Nanobody design against an AraC family protein from Mitsuokella jalaludinii

The target was an AraC family ligand binding domain-containing protein from Mitsuokella jalaludinii.

Target sequence: MAIEEPGVLWRDGVYFYAASNFAKQHLFYPMWGATYELDSPYRIRRDYMDAYMIQYVARGALHFKLRGHHFVAKEGELVLLACREKNDYWSEGTARVKWFHFNGREVGPLLERIYETNGSGHMSTFFGARVEPLIDDILQGLMQ

Starting nanobody, numbered sequentially along the chain: EVQLVESGGGLVQAGGSLRLSCVASGITLGYDPSAWYRQPPGNERDWVATILADNTIYADSVKGRFTVSRDNAKNTLYLQMNSLEPEDTATYYCWDGDLSIWGQGTLVTVSS

Structure prediction before any mutation:
Amino acid sequence: MAIEEPGVLWRDGVYFYAASNFAKQHLFYPMWGATYELDSPYRIRRDYMDAYMIQYVARGALHFKLRGHHFVAKEGELVLLACREKNDYWSEGTARVKWFHFNGREVGPLLERIYETNGSGHMSTFFGARVEPLIDDILQGLMQ
Amino acid sequence: EVQLVESGGGLVQAGGSLRLSCVASGITLGYDPSAWYRQPPGNERDWVATILADNTIYADSVKGRFTVSRDNAKNTLYLQMNSLEPEDTATYYCWDGDLSIWGQGTLVTVSS
Repeated sequence: MAIEEPGVLWRDGVYFYAASNFAKQHLFYPMWGATYELDSPYRIRRDYMDAYMIQYVARGALHFKLRGHHFVAKEGELVLLACREKNDYWSEGTARVKWFHFNGREVGPLLERIYETNGSGHMSTFFGARVEPLIDDILQGLMQ
Repeated sequence: EVQLVESGGGLVQAGGSLRLSCVASGITLGYDPSAWYRQPPGNERDWVATILADNTIYADSVKGRFTVSRDNAKNTLYLQMNSLEPEDTATYYCWDGDLSIWGQGTLVTVSS
């Protein structure tokens, strides 16, 4: 079937996890995710979704506008964002990204702590590259 | 206002078929996952099936009997239920990931 999402050239996914009531009450749990190959005009503009997201840039660049600030995540970098707030992101030409949505009762407080300590949800190549294998494990787990 | 409205439930004999519909308003079904859940009497809500783009997945208990689909032109999610068994008796709920919202449910009763 042809991919109907604008700017998505190819994908592995999207994979969905049906979290148990226990996980929803007590754990951080992934919800859905994929690996995408992007081109223009890929852009997401979202006012609200009850979830959080990790976007990892495996190749190319992804632009973000979060909390009124514009920044660019490049190859090897990662962005943690709250989809419960206005979020706007788009590809800069061709890119490959690995992403998933997740939730948990304590994700919000943890995200705010990370934002305070790091200054934003944008994480450098050193941190992102160390996390990529874990992202791959999460996406592999969602596939099953 | 954003809402999901389920319909199509009712009483059916074992071995029968039923098609549930879930009409969305205030959101557009499409790129986020949409799902069906069910709550048997006196039990917790259980996942049944999910559709996201062109991917579908099913709980083991319904594989081969139930089919989830989506009609984007009508902004409607469907659940086709075949070979119904008394254990399928439940209130069926529609869920969509755009705002993580639920419908109000439609009751399916399968008699032996």

All structures and binding effects described here were predicted by computation, and none was measured experimentally.

The first step combined P33I in the binder's CDR1 with D54T in CDR2, and computed binding went down. Neither the starting nanobody nor this variant settled into a reliable pose, so contacts could not explain the drop. The starting sequence remained the working design.

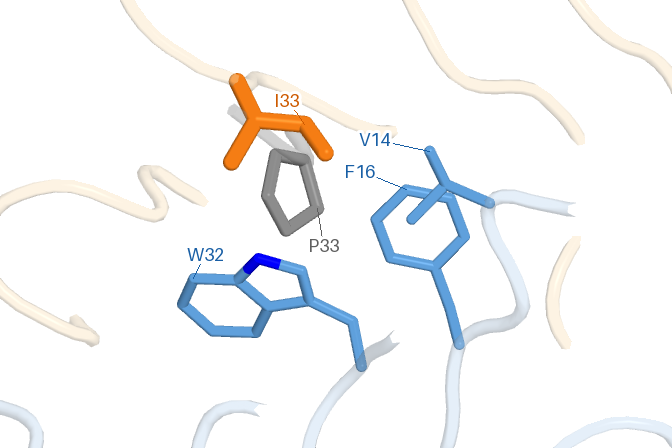
P33I near target Val14, Phe16 and Trp32, with the old side chain in gray, the new one in orange and target residues in blue. Dashes in these pictures mark polar contacts in a single prediction; a bond that most other predictions lack is treated as absent in the text.

I57Y in CDR2 was predicted to be helpful and was kept. The binder now adopted a defined pose, with Tyr57 against Phe16 on a target strand. An aromatic ring probably offered that residue a broader packing surface than isoleucine had.

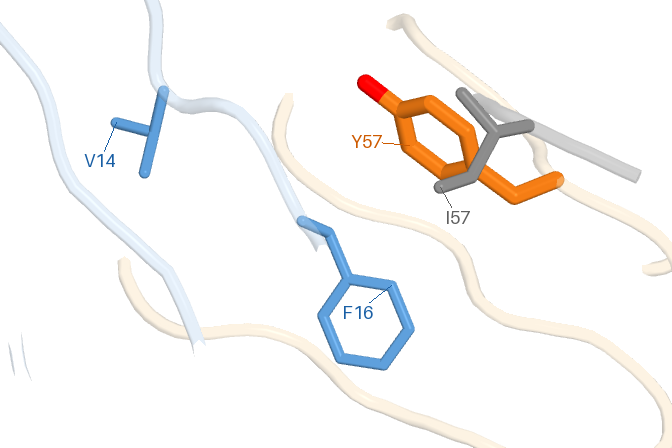
I57Y with target Val14 and Phe16.

With T50V, also in CDR2, the modelled interaction got weaker. Binder Thr50 had rested on target Phe16, but with valine the pose became uncertain. Since the two side chains have similar shapes, the hydroxyl may have mattered. Threonine stayed.

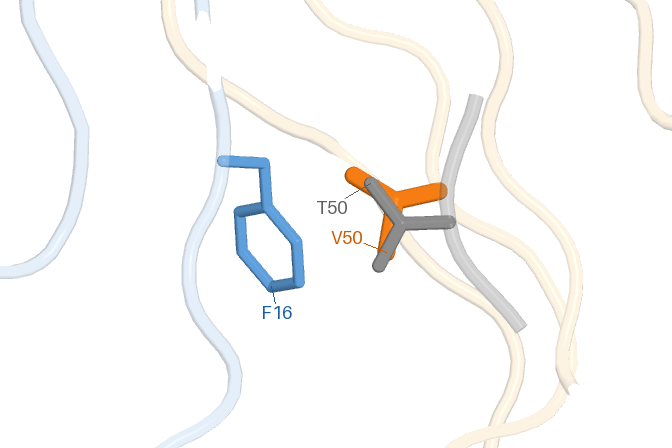
T50V with target Phe16.

The next step paired L52I with A53V in CDR2, and computed binding rose. Binder Ile52 kept leucine's contact with target Val14 and also reached Trp32, while Val53 packed against target Arg11, which alanine had only grazed. Binder Tyr31 also met target Ile3, and binder Tyr57 met target Tyr15. The branched side chains plausibly filled the interface better, though their contributions could not be separated. Both entered the working design.

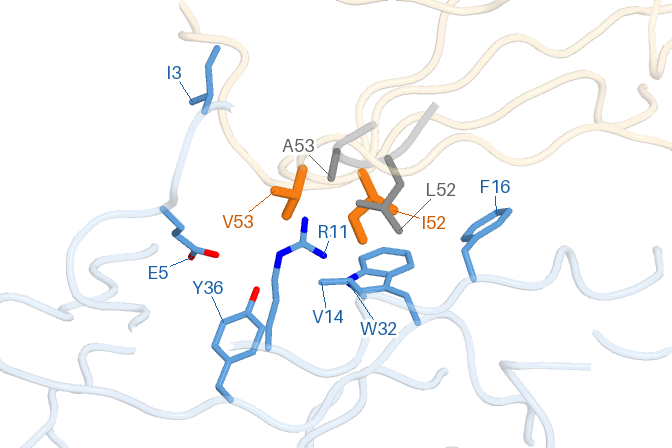
L52I and A53V with target residues including Arg11, Val14 and Trp32.

N55Y in CDR2 and D98L in CDR3 together were predicted to be very harmful and were discarded. Binder Tyr55 lay against target Arg11, Gly13 and Val14 but lacked asparagine's hydrogen bond to the Val14 backbone. Binder Leu98 replaced aspartate's glancing contacts with packing on target Met49 and a backbone hydrogen bond to Asp50. The lost bond at position 55 was a plausible cause, but either edit could have been responsible.

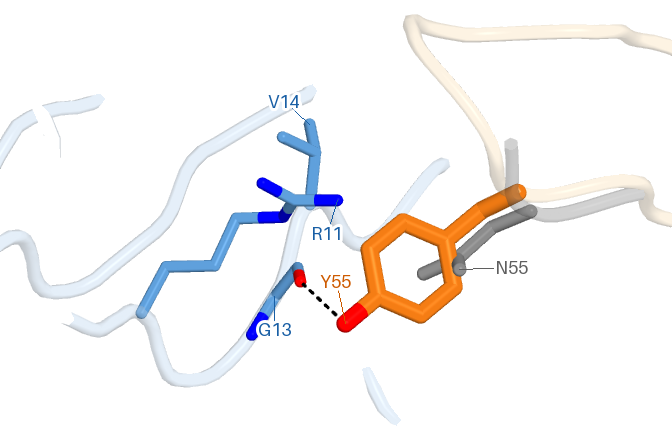
N55Y with target Arg11, Gly13 and Val14.

T50V came up again on the updated working design, and computed binding fell. This time the pose held and valine still touched target Phe16, but binder Tyr57 lost its packing on target Tyr15. Thr50 was retained, its hydroxyl perhaps helping to position the neighboring side chains.

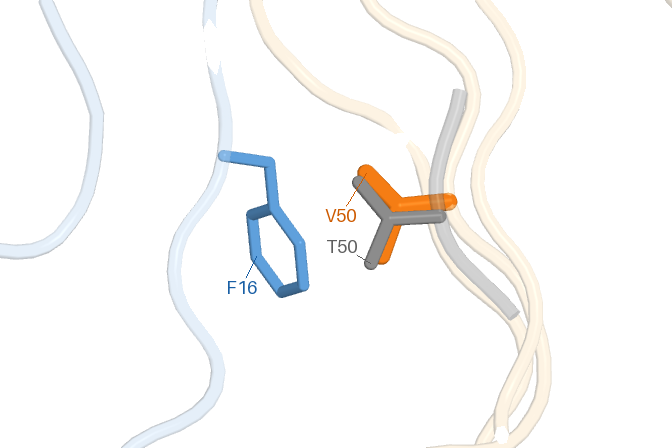
T50V beside target Phe16.

Combining Y57M with W95I in CDR3 made the modelled interaction much weaker. Binder Tyr57 had hydrogen-bonded to the backbone of target Val14 and packed against Tyr15 and Phe16, while binder Trp95 had lain against target Trp32. With both rings removed, no dependable pose remained. The loss could not be assigned to either edit, and neither was kept.

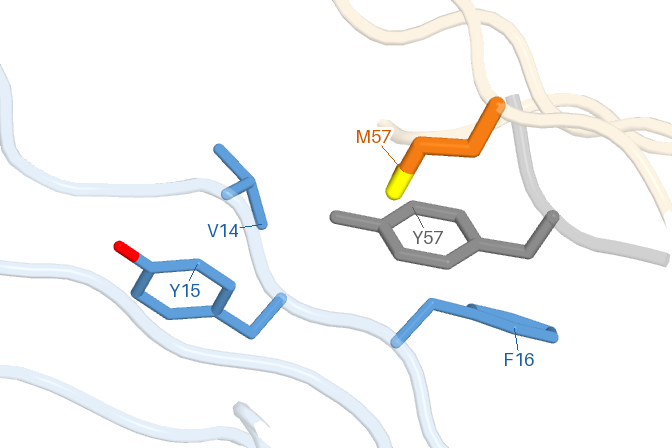
Y57M with target Val14, Tyr15 and Phe16.

D98S on its own was predicted to be helpful and joined the working design. Binder Asp98 had only brushed target Arg46, Tyr48, Met49 and Asp50, whereas Ser98 formed a backbone-to-backbone hydrogen bond with Asp50. Removing a negative charge beside that acidic residue may have let the main chains approach each other.

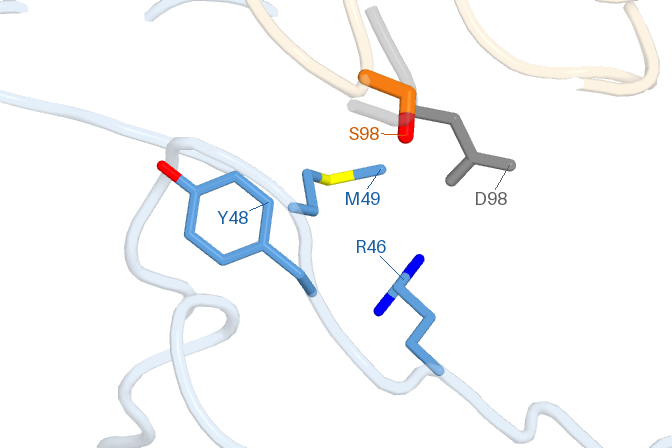
D98S with target Arg46, Tyr48 and Met49.

Computed binding went down with S98Y, so serine stayed. The tyrosine hydrogen-bonded to the backbone of target Arg45 and packed on Arg46, but gave up the bond to Asp50. Binder Trp95 and Ser100 gained contacts, while binder Asp32 left target Met49, binder Ile52 left target Trp32, and binder Asp54 lost its salt bridge to target Arg11. The bulky ring appeared to shift the wider interface.

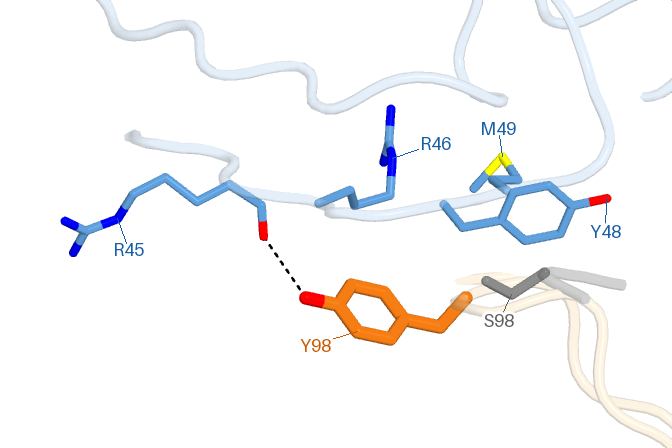
S98Y with target Arg45, Arg46, Tyr48 and Met49.

Y57F together with L99F in CDR3 weakened the modelled interaction, and the pair was dropped. Binder Phe57 still packed against target Tyr15 and Phe16 but had no hydroxyl to bond with the Val14 backbone. Binder Phe99 contacted target Tyr48 as leucine had. The missing hydrogen bond was the clearest difference, although Y57F was not tested alone.

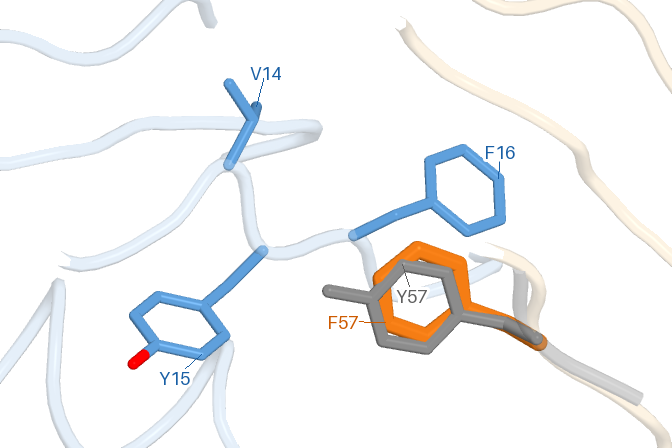
Y57F with target Val14, Tyr15 and Phe16.

The step combining P33L and Y57V was predicted to be strongly harmful. Binder Pro33 had sat against target Trp32, and binder Tyr57 had engaged target Val14 through Phe16, but the variant could not be placed with confidence. Losing the proline's rigidity, the tyrosine's ring or both could have accounted for this. The working design was unchanged.

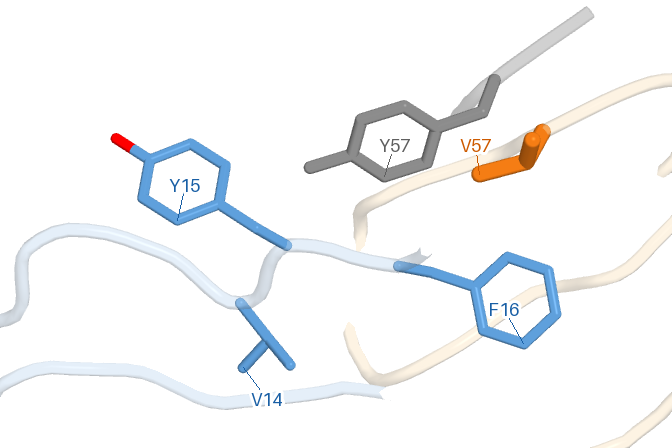
Y57V with target Val14, Tyr15 and Phe16.

N55D lowered computed binding and was not carried forward. Binder Asn55 had hydrogen-bonded to the backbone of target Gly13 and Val14, whereas aspartate scarcely reached Val14. Binder Tyr57 lost its bond to that backbone too, binder Asp54 its salt bridge and binder Asp32 its packing, despite gains at binder Trp95 and Ser100. Like the earlier tyrosine, aspartate lacks asparagine's amide, which suggested that this group suited the target's exposed backbone.

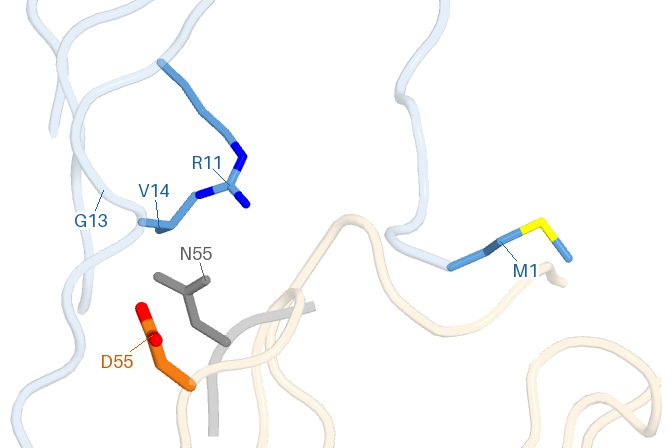
N55D with target Met1, Arg11, Gly13 and Val14.

The modelled interaction became far weaker with L99V, and leucine was retained. Binder Leu99 had packed against target Tyr48, which the shorter valine hardly reached. Binder Ser98 and Ser100 lost their existing hydrogen bonds to target Asp50, and the salt bridge to target Arg11 disappeared. Ser100 found the Asp50 backbone instead and binder Trp95 met target Trp32, but leucine's reach seemed necessary to seat CDR3.

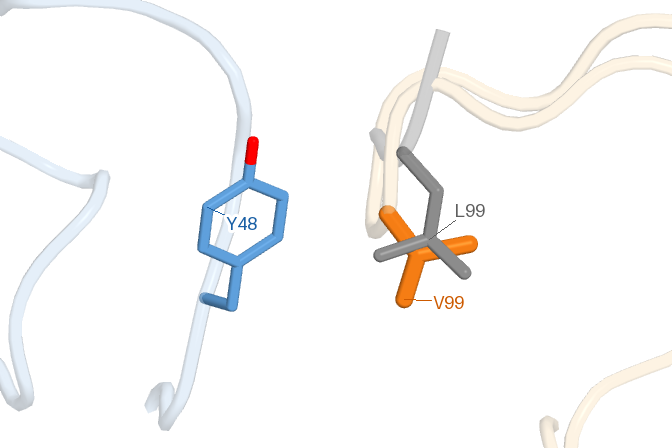
L99V with target Tyr48.

S100P in CDR3 was predicted to be harmful and was set aside. Binder Ser100 had packed against and hydrogen-bonded to target Asp50. Proline, which cannot donate a hydrogen bond, lay against target Tyr48 instead, and binder Leu99 lost that contact. The backbone bond to Asp50 passed from binder Ser98 to Gly97, suggesting that the loop had slipped. A new salt bridge from binder Asp32 to target Arg46 and added packing on target Phe16 did not compensate.

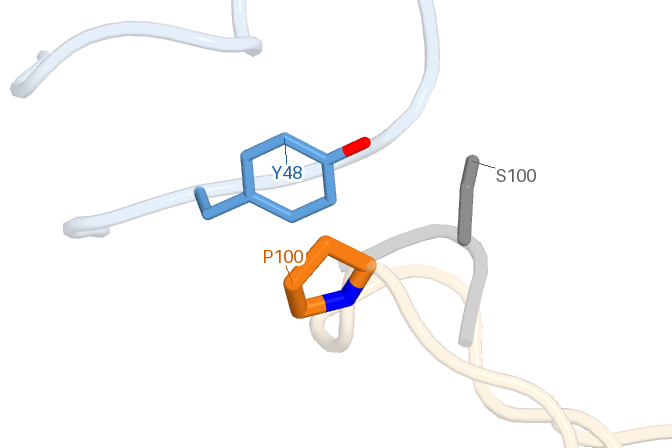
S100P with target Tyr48, the old binder laid onto the new pose.

When Y57F was paired with S98H, computed binding decreased. Binder His98 kept the backbone bond to target Asp50, added a hydrogen bond to the Tyr48 backbone and packed on Met49. Binder Phe57 again kept its packing but lost the bond to target Val14. That recurring loss pointed toward the tyrosine hydroxyl without clearing histidine, and neither edit was adopted.

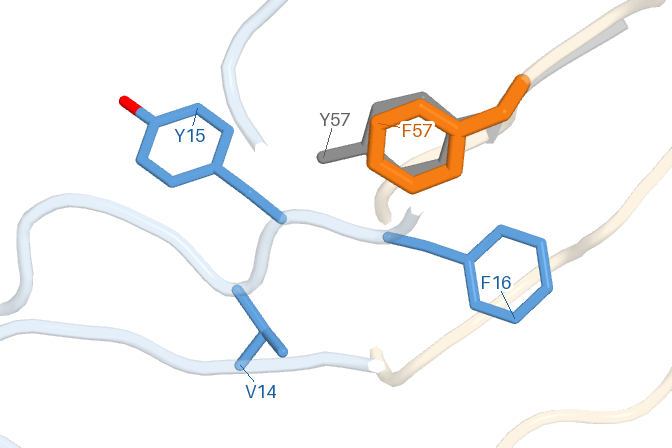
Y57F beside target Val14, Tyr15 and Phe16.

L29F and Y31V in CDR1 strengthened the modelled interaction, and both were kept. Binder position 29 had no stable target contact before or after. Binder Tyr31 had hydrogen-bonded to the backbone of target Glu4 and packed along Glu4, Glu5 and Pro6. Val31 touched only Glu5, which binder Val53 now also reached. The contacts did not readily explain the gain, and neither edit could be credited alone.

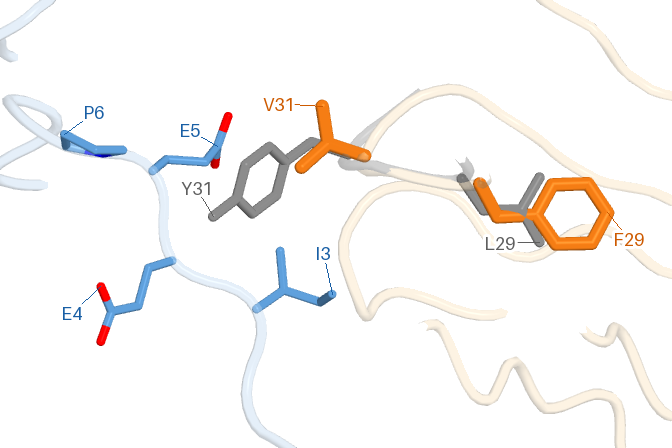
Y31V and L29F with target Ile3, Glu4, Glu5 and Pro6.

P33W sent computed binding sharply down and was rejected. Where binder Pro33 had touched target Trp32, tryptophan also reached Phe16 and Met31, and binder Ile52 gained contact with target Phe16. However, binder Val53 came away from target Arg11, and binder Asn55 lost its bond to the target Val14 backbone. The large ring probably displaced CDR2. The isoleucine and leucine variants at position 33 had also lowered computed binding, though each alongside another edit.

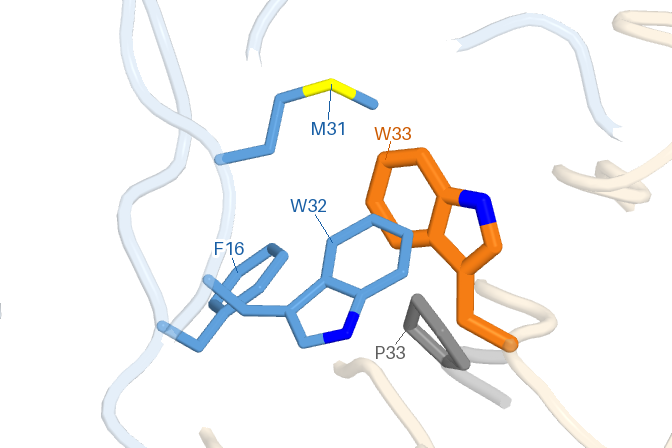
P33W with target Phe16, Met31 and Trp32.

The best design carried L29F, Y31V, L52I, A53V, I57Y and D98S. Its computed binding was far stronger than that of the start, and its interface was predicted with confidence.

Final sequence: EVQLVESGGGLVQAGGSLRLSCVASGITFGVDPSAWYRQPPGNERDWVATIIVDNTYYADSVKGRFTVSRDNAKNTLYLQMNSLEPEDTATYYCWDGSLSIWGQGTLVTVSS

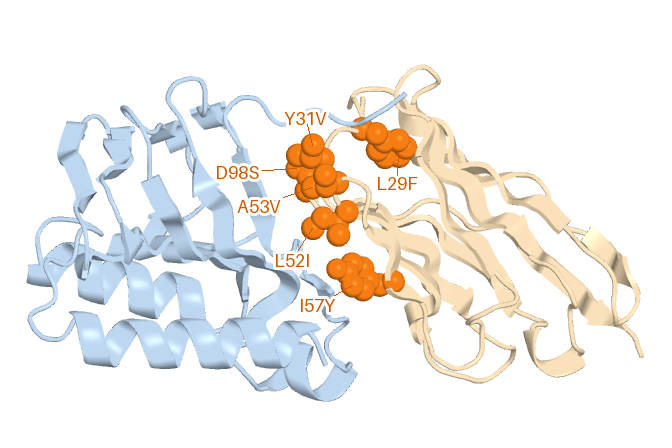
The final complex, with the target in pale blue, the binder in pale orange and side chains that differ from the start as orange spheres.

The predictions favored a binder that covered target Val14, Tyr15, Phe16 and Trp32 with nonpolar surface while hydrogen-bonding to the nearby backbone. On the binder, this meant tyrosine at 57, an amide at 55, threonine at 50 and a compact proline at 33. Branched hydrophobic residues suited binder positions 52 and 53 as a pair, beside an acidic residue at 54 facing target Arg11. Binder Val31 and Asp32 rested on target Glu5 and Met49, respectively. In the framework, Trp47 packed against target Phe16 and Ala18 and Glu44 hydrogen-bonded to target Asn21, though neither was varied.

At the target loop from Tyr48 to Asp50, the predictions favored a small, uncharged residue at binder position 98, leucine's reach at 99 and a hydrogen-bonding serine at 100. They disfavored bulky rings at binder positions 33 and 98, negative charge at 55 and 98, valine at 50 or 99, and proline at 100. Extra local contacts generally did not raise computed binding when they came at the cost of the hydrogen bonds to target Val14 and Asp50.